# Shaping a minibinder against a Frizzled-8-like protein

The target is a Frizzled-8-like protein from Eumetazoa, possibly a single domain of it, and belongs to the Frizzled family of Wnt receptors. Its site is a patch of aromatic and aliphatic side chains, mostly on helices, bordered by loops and charged residues.

Target sequence: AAASSSSSAKELSCQEITVPLCKGIGYNYTYMPNQFNHDTQDEAGLEVHQFWPLVEIQCSADLRFFLCSMYTPICLENYKKPLPPCRSVCERAKAGCAPLM

Starting minibinder, 93 residues: MRRALLRFQKRMLEGFRAGRPTRSSFLDGNWFFAEMNEDDPELRDAVDLARELERLVEEVSEEEDIEPFLNDPRVRALAERLLRRVEEALAAQ

Every structure and outcome here is a prediction, and none comes from a binding measurement.

At the start, binder helix 1 sets F8 against target F36, F66, M70 and Y71, while binder R11 forms a salt bridge with target E47. Helix 2 sets F32 against target F51, L63, F66 and L67. Each step makes one or more swaps in the template, meaning the best binder so far.

## The edges of the site

Step 1, E54S, scores about level with the template, which stays unchanged. Serine gives up the salt bridge from helix 3 to target R87, while binder R7 gains a hydrogen bond to target Q50. The bridge appears dispensable or easily offset.

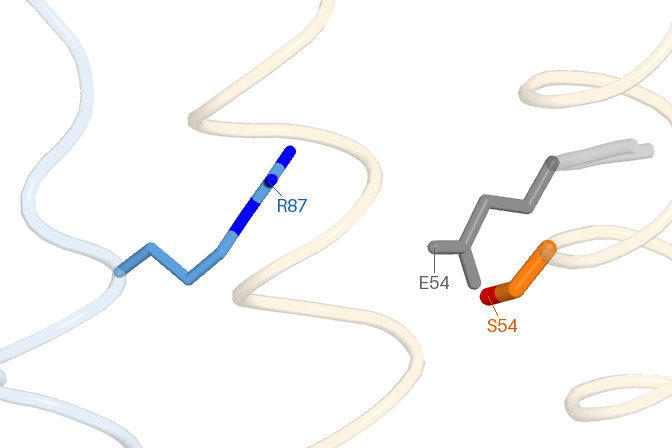
E54S beside target R87, with the old side chain gray, the new one orange and the target blue. Throughout, dashed lines are the polar contacts of just the one model drawn; the text goes by what most predictions agree on, which may be fewer bonds.

Step 2 makes A4N+S24F+S25M and scores below the template. Binder N4 keeps alanine's neighbors, and F24 reaches target P82. Methionine at 25 lies against target Q35 and M70 but loses serine's hydrogen bond to Q35, a loss the added packing may not repay.

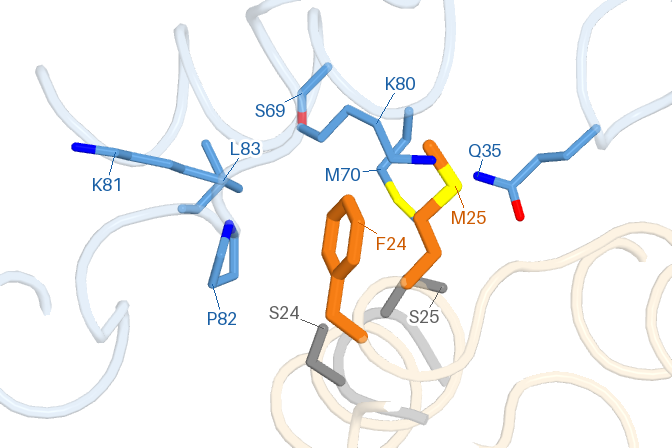
S25M and S24F near target Q35, M70 and P82.

In step 3, M1Q+L5V+R20Y+E54R scores far below the template. Binder M1 and L5 previously covered target F51, R20 hydrogen-bonded to the backbone of target Q35, and E54 paired with target R87. The variant cannot be placed reliably, so its contacts cannot show which change matters.

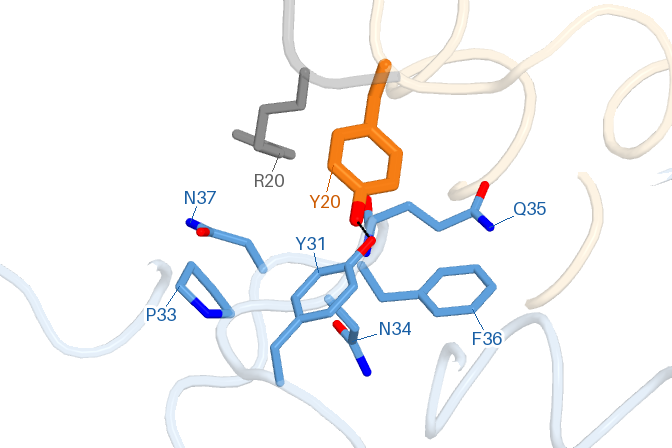
R20Y beside target P33, Q35, F36 and N37.

## The aromatic center and the rim around target K94

M1V+F8I+R11Y, step 4, scores far below the template. No dependable binding mode emerges. Isoleucine lacks the broad ring that F8 sets among the target's aromatics, and tyrosine cannot replace arginine's charge opposite target E47; either could contribute.

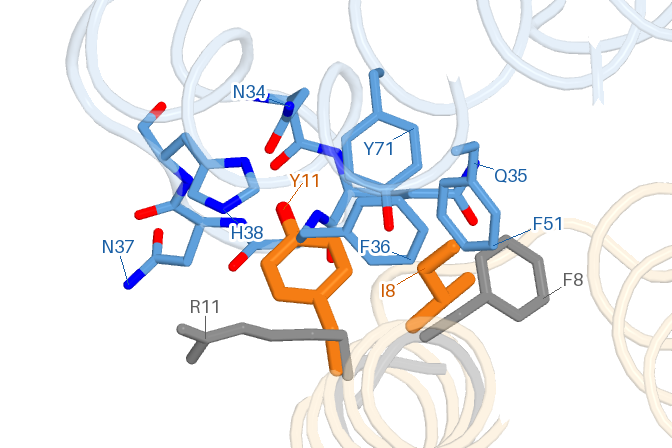
F8I and R11Y, laid onto the earlier pose, near target F36, H38, F51 and Y71.

Step 5, L5F+W31D+E35D, scores above the template and replaces it. Binder F5 keeps leucine's contact with target F51 and extends to M101, while binder F8 also reaches target F51. D31 only grazes target R87 and C90, where tryptophan rested, and D35 loses the salt bridge to target K94. Better coverage of the hydrophobic center may outweigh these losses, though no swap is tested alone.

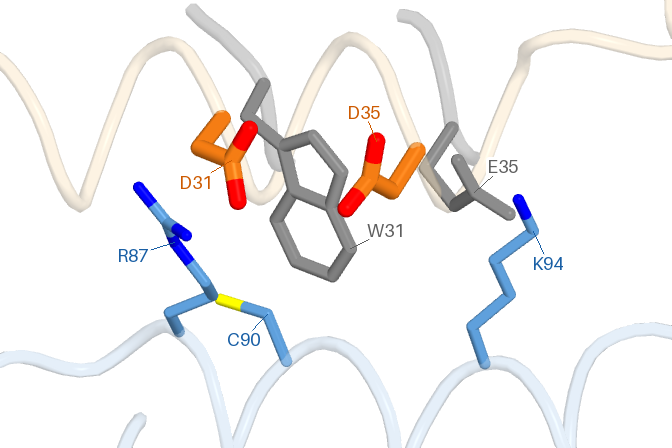
W31D and E35D near target R87, C90 and K94.

With M1N+F8I+D35I, step 6 scores far below the template. The model finds no convincing placement. D35 had little contact to lose, so suspicion falls on the loss of binder M1, which lay along target F51, P53 and L54, and of the F8 ring.

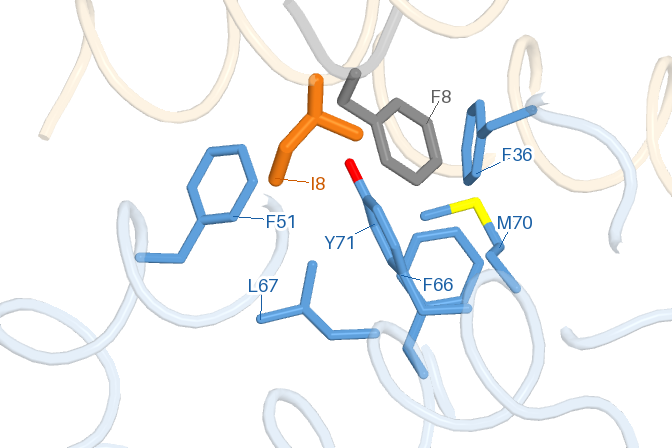
F8I among target F36, F51, F66, M70 and Y71.

Step 7 tries R3Q+G15Q+D35N, which scores below the template. Binder Q3 remains peripheral, Q15 hydrogen-bonds to the backbone of target F36, and N35 meets target K94. These gains do not explain the drop. It may reflect binder F5 leaving target M101 and binder R20 losing its packing against target P33 and Q35.

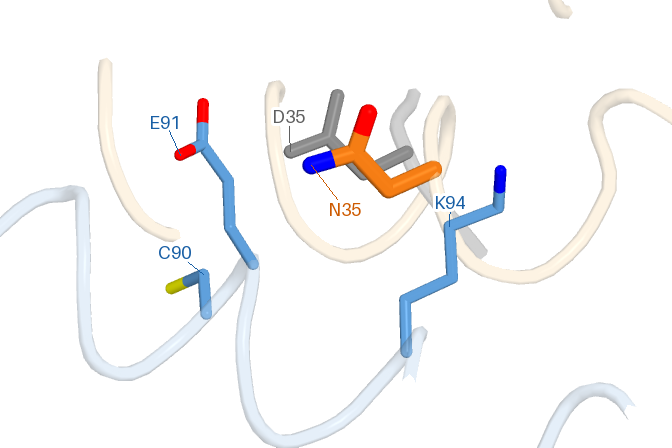
D35N near target C90, E91 and K94.

Step 8, F8H+D28E+D35L+E38I, scores far below the template. Its position on the target is uncertain. Histidine puts a smaller, polar ring at a hydrophobic position, and isoleucine cannot keep binder E38's salt bridge to target K94. Lengthening D28 may also disturb its hydrogen bond to the backbone of target C86.

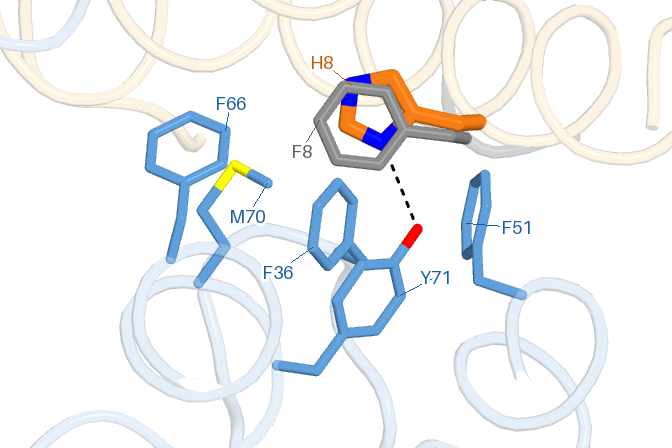
F8H among target F36, F51, F66, M70 and Y71.

F5W+F8P+S24A scores far below the template in step 9. The binder shifts: W5 takes over target F66 and Y71, P8 retains only target F36 and F51, and A24 makes no lasting contact. Binder M1, A4 and R11 all lose packing. Proline lacks a backbone amide hydrogen and may distort helix 1.

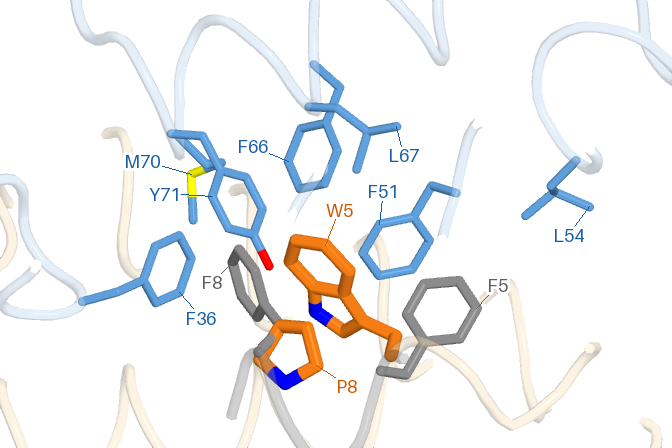
F8P and F5W near target F36, F51, F66, L67 and Y71.

Step 10 introduces R3K+R11K+P21A+E38V and scores below the template. Positions 3 and 21 had little contact to begin with. Binder K11 keeps the salt bridge to target E47 but no longer lies against it, and V38 lets go of target K94, which pairs with binder D31 instead. Hydrogen bonds to target N37 and C86 also disappear, so several small losses may add up.

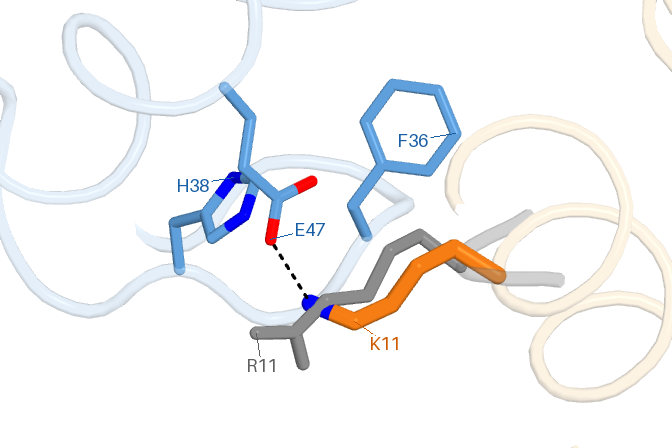
R11K near target F36, H38 and E47.

In step 11, A4D+F8Y+R11M+E38R scores far below the template. Without a trustworthy complex, only chemistry suggests why. Aspartate brings charge beside target F51, tyrosine adds a hydroxyl to the hydrophobic center, methionine cannot form a salt bridge with target E47, and arginine could repel target K94.

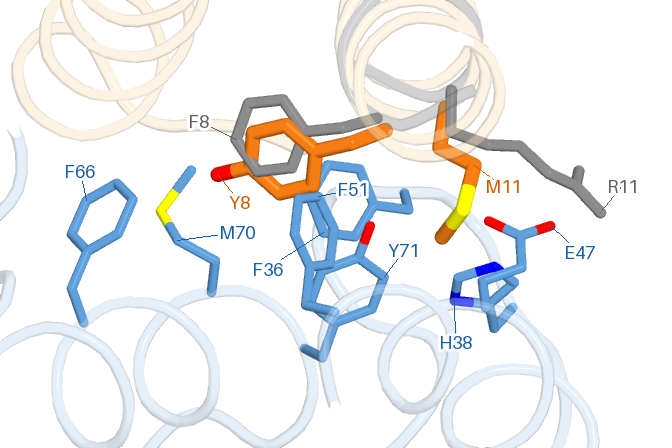
F8Y and R11M, laid onto the earlier pose, near target F36, E47, F51 and Y71.

## Along binder helix 2

Step 12, D28Q alone, scores about the same as the template and is not kept. The hydrogen bond to the target backbone moves from C86 to P85. Elsewhere, binder R7 gains a salt bridge to target E47 as binder R11 loses packing there. A negative charge at 28 seems unnecessary.

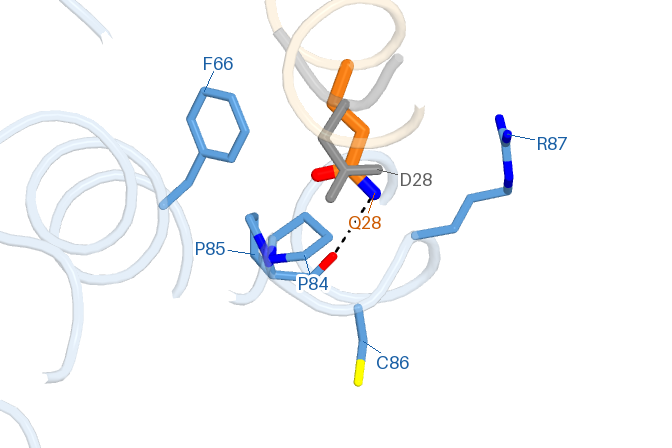
D28Q near target F66, P85 and C86.

Step 13 is M36F, which scores above the template and is carried forward. The side chain leaves target K94 and M101 to rest on target L54. Binder M12 regains target M70, although binder F5 loses target M101. This single swap owns the improvement, plausibly because a rigid nonpolar ring suits the leucine surface in this version of the binder.

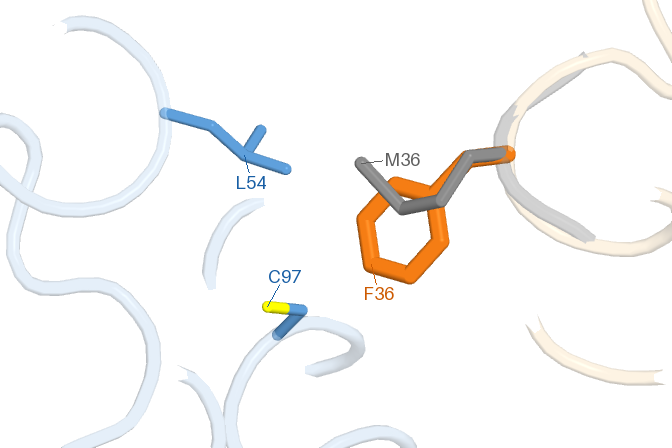
M36F near target L54 and C97, with the old binder laid onto the new pose.

## Binder helix 1 and the polar border

R3F, step 14, scores roughly even with the template and is set aside. Arginine had no stable contact, and phenylalanine only brushes target Q50, so little changes at the interface.

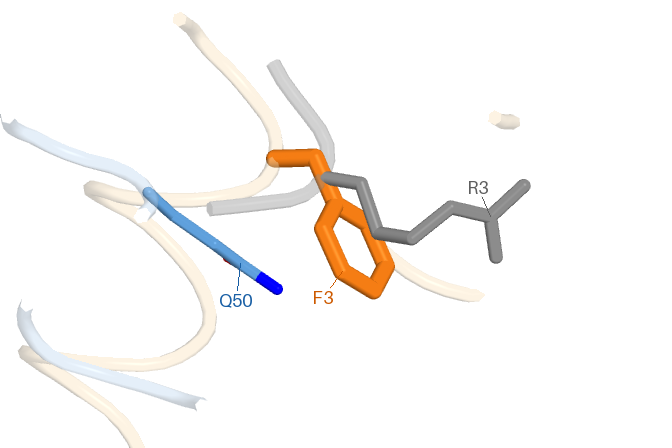
R3F beside target Q50.

Step 15 combines R3F+R7N+R11S+F36M, scores above the template and takes its place. Binder F3 now rests against target Q50, and N7 keeps arginine's packing with target E47 and hydrogen bond to Q50. Binder S11 stays against target F36 and trades the E47 salt bridge for a hydrogen bond. The restored M36 lies across target K94, C97, A98 and M101, and binder M1 and F5 also reach target M101.

Since R3F alone is neutral and methionine at 36 previously scored below phenylalanine, context seems to matter. The shorter side chains at 7 and 11 may let both helices settle differently, but their effect is not isolated.

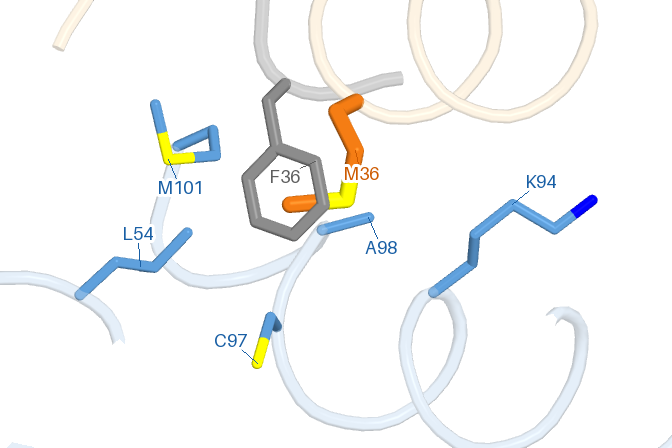
F36M near target L54, K94, C97, A98 and M101.

With A4V+F8K+A18V, step 16 scores far below the template. No reliable arrangement is found. Lysine would put a charge where F8 meets target F36, F51, M70 and Y71, and burying a charge is costly. The valines might also crowd target Q50, F51 and N37, where alanines fit.

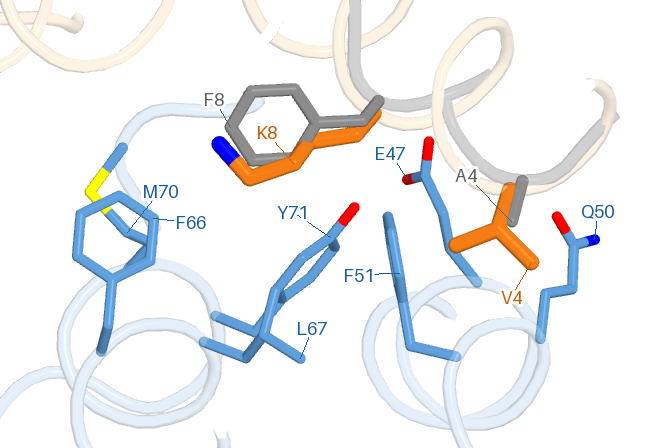
F8K and A4V, laid onto the earlier pose, near target Q50, F51, M70 and Y71.

Step 17, S11R+S24P+S25E+D28Q, scores below the template. Binder R11 recovers the salt bridge to target E47 and hydrogen-bonds to H38, while binder Q28 meets target P85. However, E25 loses serine's hydrogen bond to target Q35, and binder A18 leaves target N37. These losses, or proline's constraint on helix 2, may outweigh the gains.

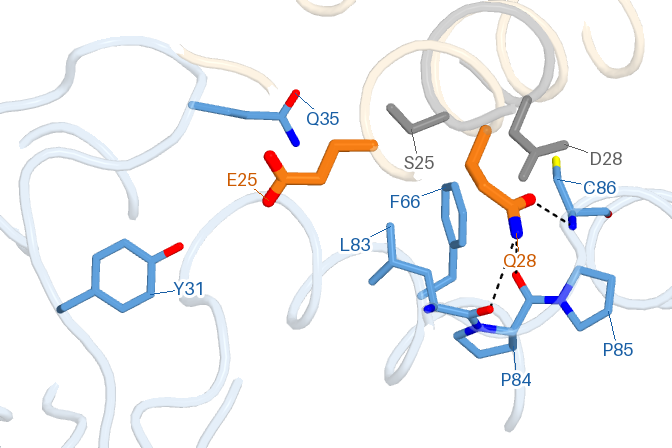
D28Q and S25E near target Q35, F66 and P85.

## What the site asks of a binder

The best design is the template from step 15, which scores far above the start and has a confidently predicted interface. It carries R3F+L5F+R7N+R11S+W31D+E35D, with position 36 back at methionine.

Final sequence: MRFAFLNFQKSMLEGFRAGRPTRSSFLDGNDFFADMNEDDPELRDAVDLARELERLVEEVSEEEDIEPFLNDPRVRALAERLLRRVEEALAAQ

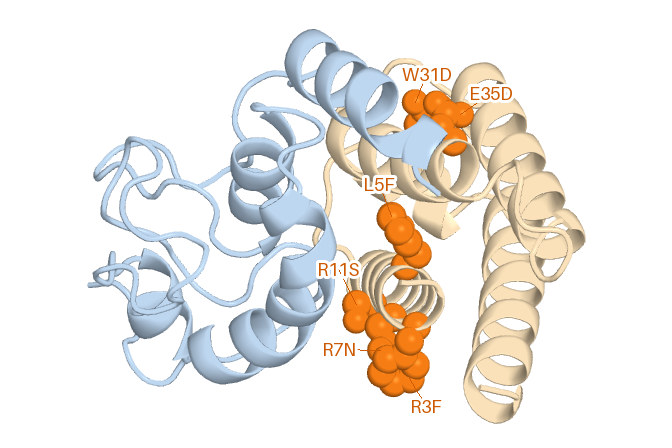
The final complex, with the target pale blue, the binder pale orange and side chains that differ from the start as orange spheres.

The predictions favor a hydrophobic center built from binder F5, F8 and F32, flanked by M1, A4 and M12, over the target patch around F36, F51 and F66. Every variant replacing F8, whether with isoleucine, histidine, proline, tyrosine or lysine, scores far below its template, although each carries other swaps too. The case for F32 rests on contacts alone. Binder position 36 suits a large nonpolar side chain, phenylalanine or methionine depending on the rest of the design.

Around that center, the predictions favor short hydrogen-bonding side chains: binder N7 toward target Q50, S11 toward target E47 and S25 toward target Q35. Binder R20 follows the target loop from P33 to N37. Binder D31 and D35 end up in salt bridges with target K94, although D31 also sits near the like charge of target E91.

The changes to avoid, judging from combined swaps, are replacing F8, giving up S25 or E38, replacing M1, enlarging A4 and putting proline in the contact helices. Extra contacts at the edges do not by themselves promise stronger predicted binding.